A nanobody against a Dubosiella CXXX repeat peptide modification system protein

The target, possibly a single domain of this protein: MNIEYALSDEDLEFIKNVFEKKLALEALIKSEGISANLMKDLISTYSQINAEYTNWWSKKIKELNLENSNYELQVDFENKRIVNI

The starting nanobody: EVQLVESGGGLVQPGGSLRLSCAASGSIFNSIPAAWYRQAPGKGRELVAGIVNGDLIIYADSVKGRFTISRDNAKNTLYLQMNSLRPEDTAVYYCAFYLRDYSNGITPRYWGQGTLVTVSS

The site is mostly helical. One target helix mixes the charged E20 and K21 with the nonpolar L23, A24, L25, A27 and L28. A loop carrying S31, E32 and G33 leads to further helical surface from N37 to I49. The binder initially meets the first helix with all three CDRs, and the loop largely with its framework. Numbering is sequential along each chain rather than by an antibody scheme.

Every structure and every effect on binding here is computed, not measured. Each trial adds mutations to the best binder so far, the incumbent, and is compared with it.

Trial 1. If N30G, A34T, L56I and I106E are made, binding is likely to be better. Only position 56, in CDR2, meets the target. Leucine grazes target L25 and T45, whereas isoleucine rests against K21, T45 and I49. Its branching near the backbone may suit this surface, though the other mutations could contribute. All four are carried forward.

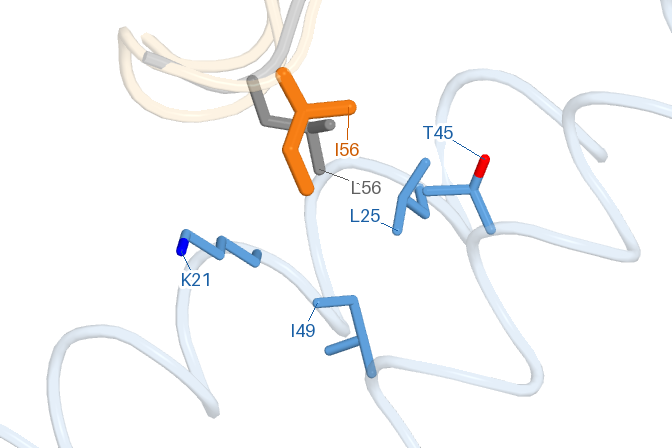
L56I with target K21, L25, T45 and I49; close-ups show the old side chain gray, the new one orange and target residues blue. Here and below, any dashes link polar atoms that lie close in one sampled model; the description keeps to bonds found in a majority of the models.

Trial 2. Combining G30N, N53K and G54E is predicted to improve binding. In CDR2, N53 touches only target K21, while the longer lysine also reaches N17 and forms a salt bridge with E20. That charge pairing is the likeliest explanation, as positions 30 and 54 make no lasting contact. This becomes the incumbent.

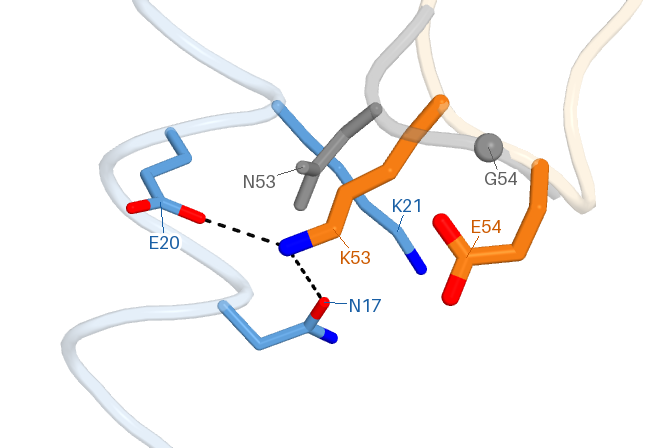
N53K and G54E with target N17, E20 and K21.

Trial 3. The set I58V, Y98L, R100N and R109S appears detrimental to predicted binding. V58 still meets target L38 and L42, but in CDR3, L98 loses target A27 and S109 cannot replace the arginine's salt bridge to target E32. A new hydrogen bond from N100 to the backbone of target L23 apparently does not compensate. The incumbent stays.

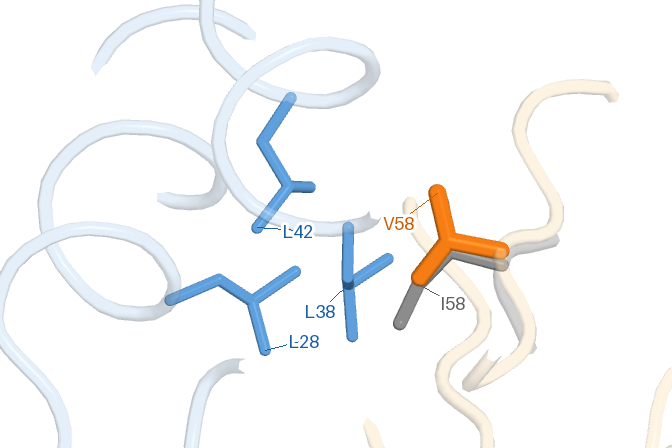
I58V with target L28, L38 and L42.

Trial 4. The I56N, Y98F, R100S, R109Y mutant is expected to bind less avidly than the incumbent. F98 keeps the tyrosine's contacts and adds target S31, and S100 gives up only a faint contact. The likelier costs are polar N56, which loses its packing on the target's K21 and T45, and the missing salt bridges from binder positions 55 and 109 to target K21 and E32. The set is dropped.

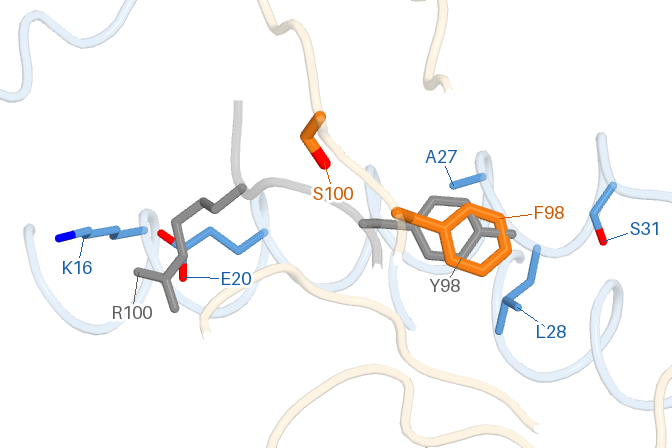
Y98F and R100S with target K16, E20, A27, L28 and S31.

Trial 5. Together, I32V, V52I, Y98K and R109L make the binder a poorer predicted partner. In CDR2, I52 spreads from target L25 onto K21, A24 and L28. However, the shorter V32 in CDR1 leaves target E20, K98 scarcely reaches the nonpolar patch at target A27 and L28, and L109 forfeits the salt bridge. These losses may outweigh the extra packing, and nothing is kept.

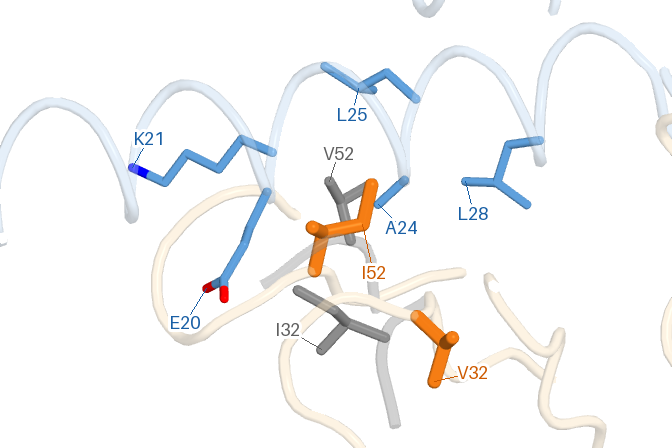
V52I and I32V with target E20, K21, A24, L25 and L28.

Trial 6. With V52T, Y98S and R100Y, binding is likely to be far poorer. Threonine trades target L25 for A24, bringing a hydroxyl to a nonpolar surface, and serine is too small to cover target A27 and L28. Y100 gains target L23, but the salt bridges from binder D55 and R109 vanish although neither is mutated, suggesting a wider disturbance. The incumbent stands.

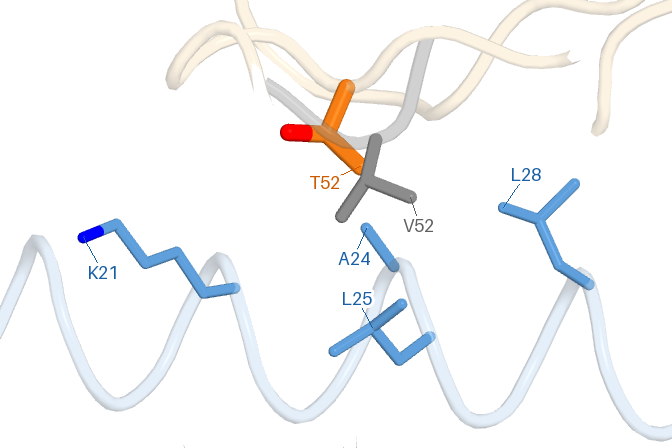
V52T with target K21, A24, L25 and L28.

Trial 7. Introducing P33A, K53G and G105S improves computed binding. A33 retains little of the proline's packing against target A24, A27 and L28, and G53 loses all the lysine's contacts, salt bridge included. Meanwhile binder I32 gains target L23 and A24, and S105 brushes target F19 and L23. Removing proline may let CDR1 settle differently, but the contacts explain the gain only partly. All three are adopted.

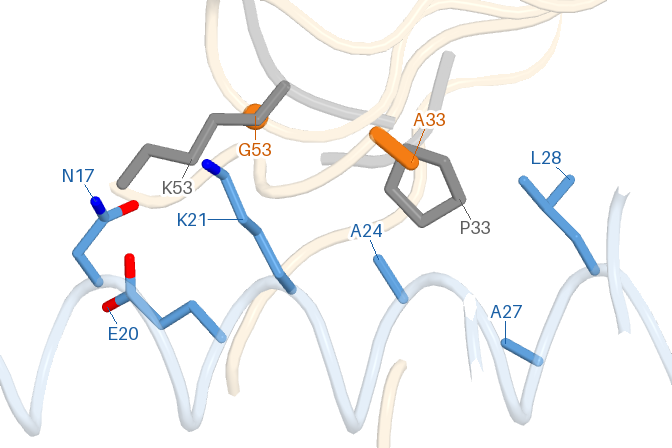
P33A and K53G with target N17, E20, K21, A24, A27 and L28.

Trial 8. The combination D55E, S105I, T107Y and R109K appears harmful to modelled binding. E55 preserves the salt bridge to target K21, and I105 and Y107 stay near target L23. The clearest loss is at 109, where lysine keeps the charge but no longer pairs with target E32. Arginine's longer reach and broad guanidinium group may matter there. The incumbent is retained.

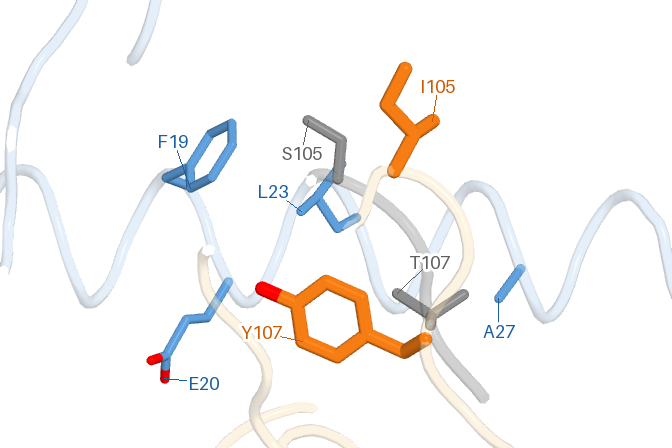
T107Y and S105I with target F19, E20, L23 and A27.

Trial 9. The G53K, I58L, Y102G, N104G mutant is predicted to bind more avidly than the incumbent. K53 regains target N17, K21 and the salt bridge to E20. L58 keeps target L42 but loses L38, and G102 surrenders the tyrosine's contact with target K16 and hydrogen bond to E20. The glycines may help CDR3 adjust, since binder R100 now lies against target E20 and S105 against L23. The set is carried forward, with no single mutation provably responsible.

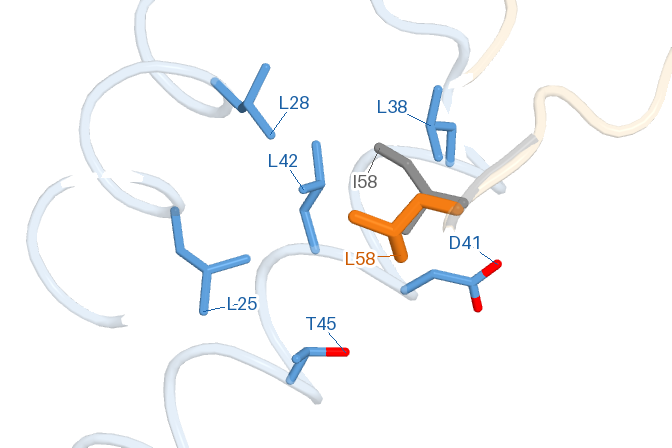
I58L with target L25, L28, L38, D41, L42 and T45.

Trial 10. V52R, L58G, S103G and R109I make predicted binding far worse. The variant has no reliable placement on the target, so its contacts cannot be read. From the incumbent, we can infer that arginine crowds the space V52 fills by target A24 and L25, glycine uncovers target L42, and isoleucine removes the charge partner of target E32. The set is discarded.

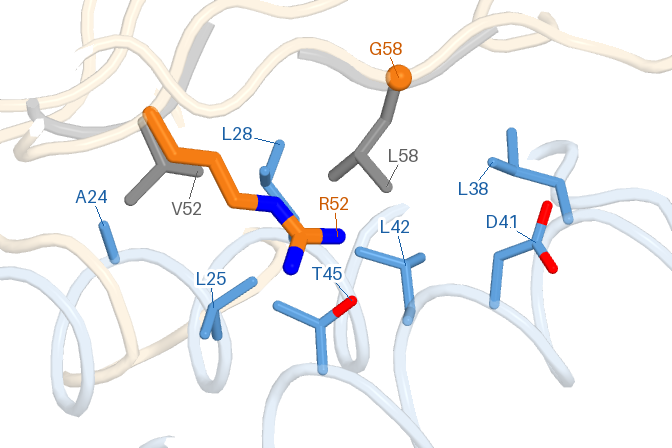
V52R and L58G, laid onto the earlier design's pose, with target A24, L25, L28, L38, L42 and T45.

Trial 11. If I32V, V52P and R100M are made, binding is likely to be much poorer. V32 loses target E20, L23 and A24. By now R100 lies against target F19 and F77 and forms a salt bridge with E20; methionine touches E20 and L23 but has no charge to offer. P52 keeps nonpolar contacts, though it may distort CDR2. The incumbent stays.

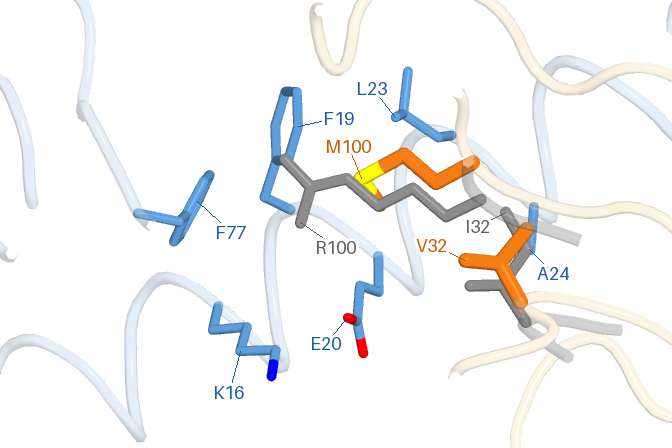
R100M and I32V with target F19, E20, L23, A24 and F77.

Trial 12. Making Y59F, Y98F, R100S and S105Y is predicted to weaken binding. Both phenylalanines keep the contacts of the tyrosines they replace. Short S100, however, loses the salt bridge and target F19 and F77, while bulky Y105 no longer meets target L23. These CDR3 losses seem the likelier cause, and the variant is set aside.

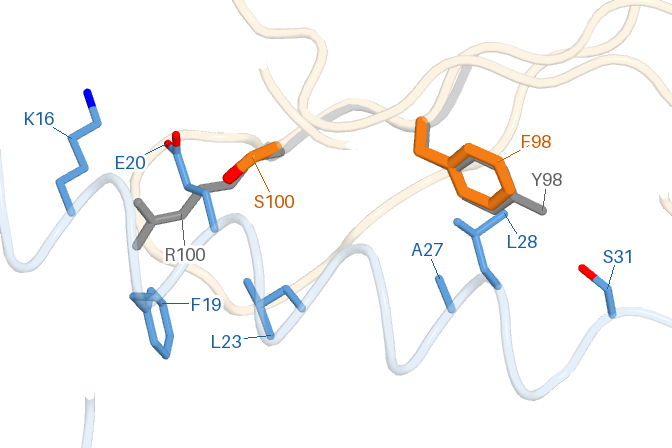
R100S and Y98F with target F19, E20, L23, A27 and L28.

Trial 13. The set Y59K, Y98F, R100Q and R109S appears unfavorable for computed binding. Contacts at 59 and 98 are unchanged. Q100 shifts to target L23 and S109 leaves the interface, so CDR3 gives up its salt bridges to target E20 and E32. Neutral polar groups seem poor substitutes beside these glutamates. None is kept.

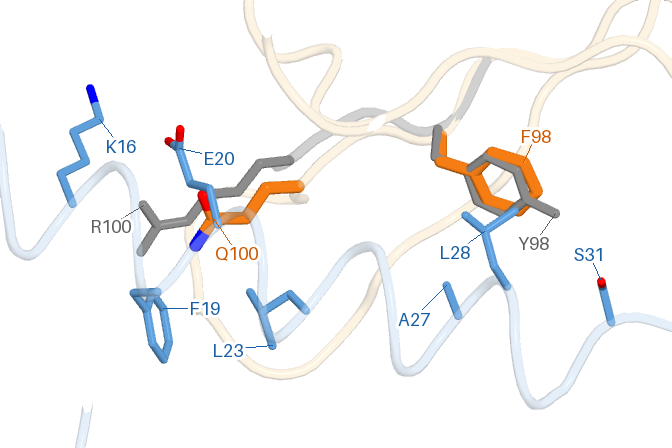
R100Q and Y98F with target F19, E20, L23, A27 and L28.

Trial 14. The I28T, S31A, S103G, T107V mutant is expected to bind about as well as the incumbent. Binder positions 28 and 31 make no lasting contact, and 103 only skims the target's loop at F77. V107 adds target A27 to L23, while binder S105 slips off L23. These peripheral changes may balance out, and the incumbent remains.

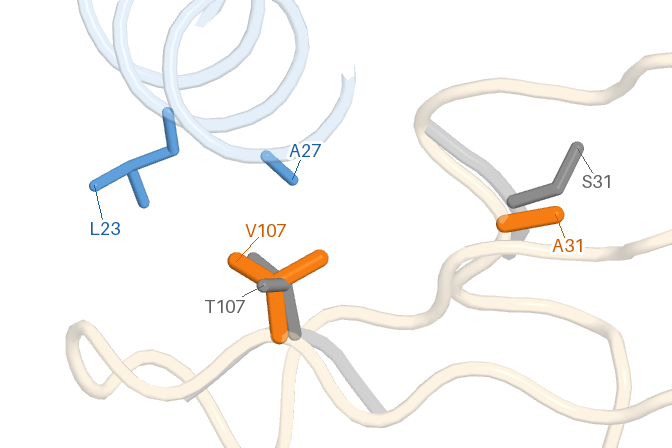
T107V and S31A with target L23 and A27.

Trial 15. I32D, L58W and Y98Q leave the binder with far worse predicted binding. D32 replaces nonpolar packing with a negative charge near target E20, a probable repulsion, and Q98 loses target L28. W58 reaches target L28 and L38 as well as L42, but binder Y37 and E46 lose packing against the target's S31–G33 loop, perhaps displaced by the large ring. The set is rejected.

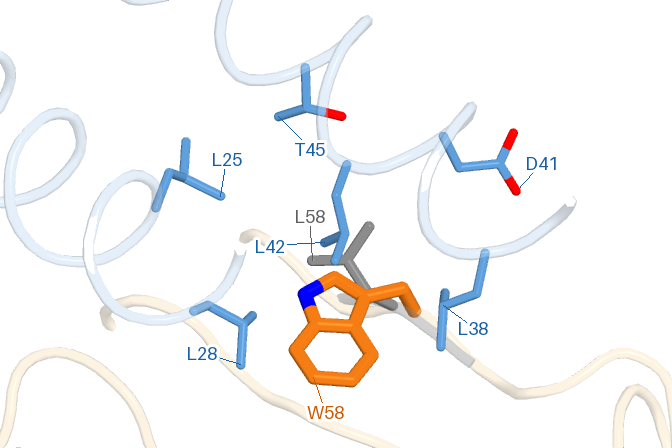
L58W with target L25, L28, L38, D41, L42 and T45.

Trial 16. Given D55I, R100Q and S105T, binding is likely to be poorer. Isoleucine cannot form the aspartate's salt bridge to target K21, Q100 again exchanges the arginine's contacts for target L23, and T105 touches only lightly. Losing charge pairs at the neighboring target residues E20 and K21 plausibly explains the decline. The incumbent holds.

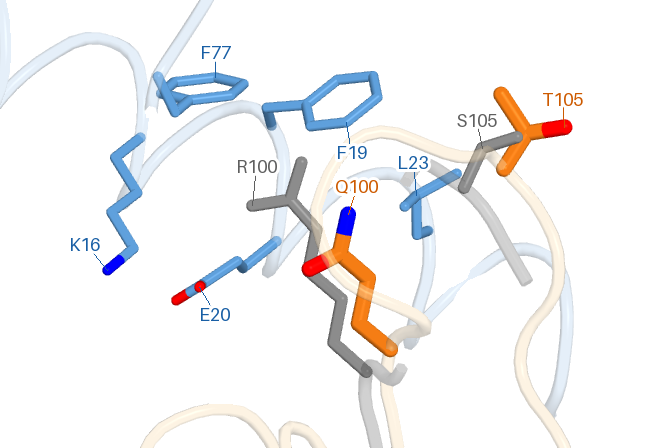
R100Q and S105T with target K16, F19, E20, L23 and F77.

Trial 17. Adding D55R, I56K, L58F and Y98H weakens modelled binding. R55 puts a positive charge beside target K21, K56 keeps only target T45, and H98 loses target L28. F58 spreads across target L25, L38, D41, L42 and T45, but any benefit may be masked by its companions. These mutations are dropped.

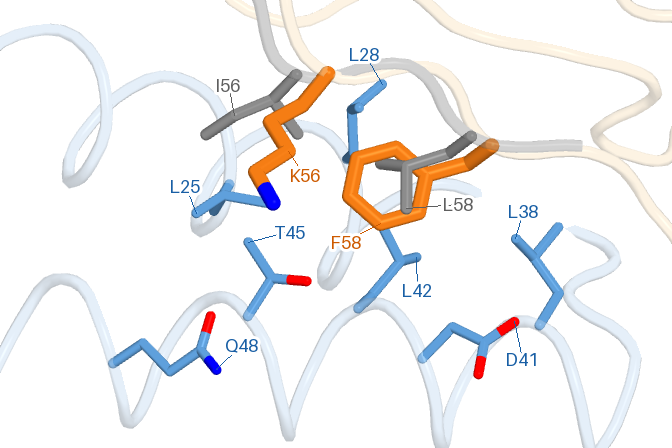
L58F and I56K with target L25, L38, D41, L42 and T45.

Trial 18. The trio K53Q, I56L and L58I appears detrimental to predicted binding. I58 recovers target L38, but Q53 loses target N17 and the E20 salt bridge, and L56 loses target K21 and I49. This agrees with trial 1 in suggesting that shape matters at 56, even between isomers. The incumbent is unchanged.

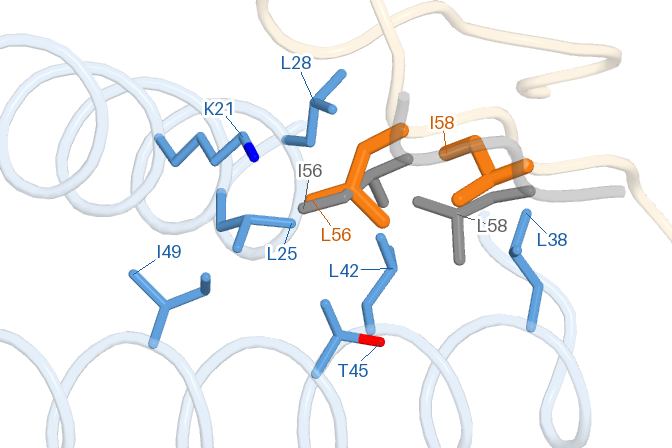
L58I and I56L with target K21, L38, L42, T45 and I49.

The best design is the one from trial 9, predicted to bind far better than the start and with a confidently modelled interface. It carries P33A, A34T, N53K, G54E, L56I, I58L, Y102G, N104G, G105S and I106E.

Its sequence: EVQLVESGGGLVQPGGSLRLSCAASGSIFNSIATAWYRQAPGKGRELVAGIVKEDIILYADSVKGRFTISRDNAKNTLYLQMNSLRPEDTAVYYCAFYLRDGSGSETPRYWGQGTLVTVSS

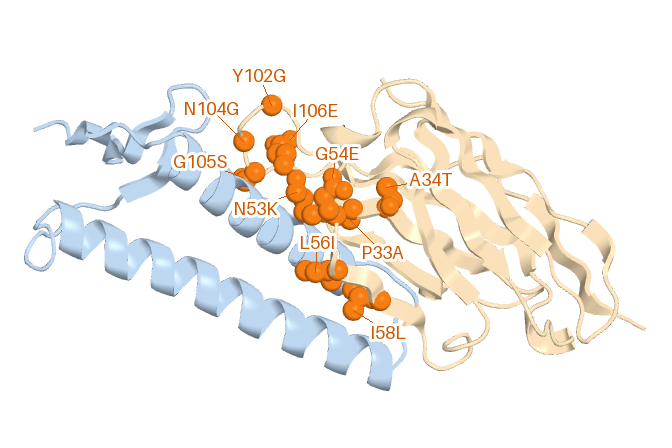
The whole final complex, with the target pale blue, the binder pale orange and side chains that differ from the start as orange spheres.

Since mutations always came in groups, preferences at single positions remain inferences. The predictions favor a nonpolar center on the binder: I32 against target L23 and A24, V52 against A24 and L25, I56 against T45 and I49, a leucine or isoleucine at 58 against L42, and an aromatic ring at 98 over A27 and L28.

Around this center they favor complementary charges, with binder R100 and K53 at target E20, D55 at K21, and R109 at E32. K53 seems the most negotiable, since one improved design lacks it. The framework contacts, never mutated, persist from start to finish: binder Y37, E46 and L47 hold the target's S31–G33 loop, while D61 and K64 meet its N37 and D41.

The predictions disfavor designs that shorten I32, replace V52, put polar groups on the nonpolar center, exchange either CDR3 arginine, or place a like charge beside target E20 or K21. Extra contact at one position repeatedly fails to rescue designs that give up packing or charge pairs elsewhere.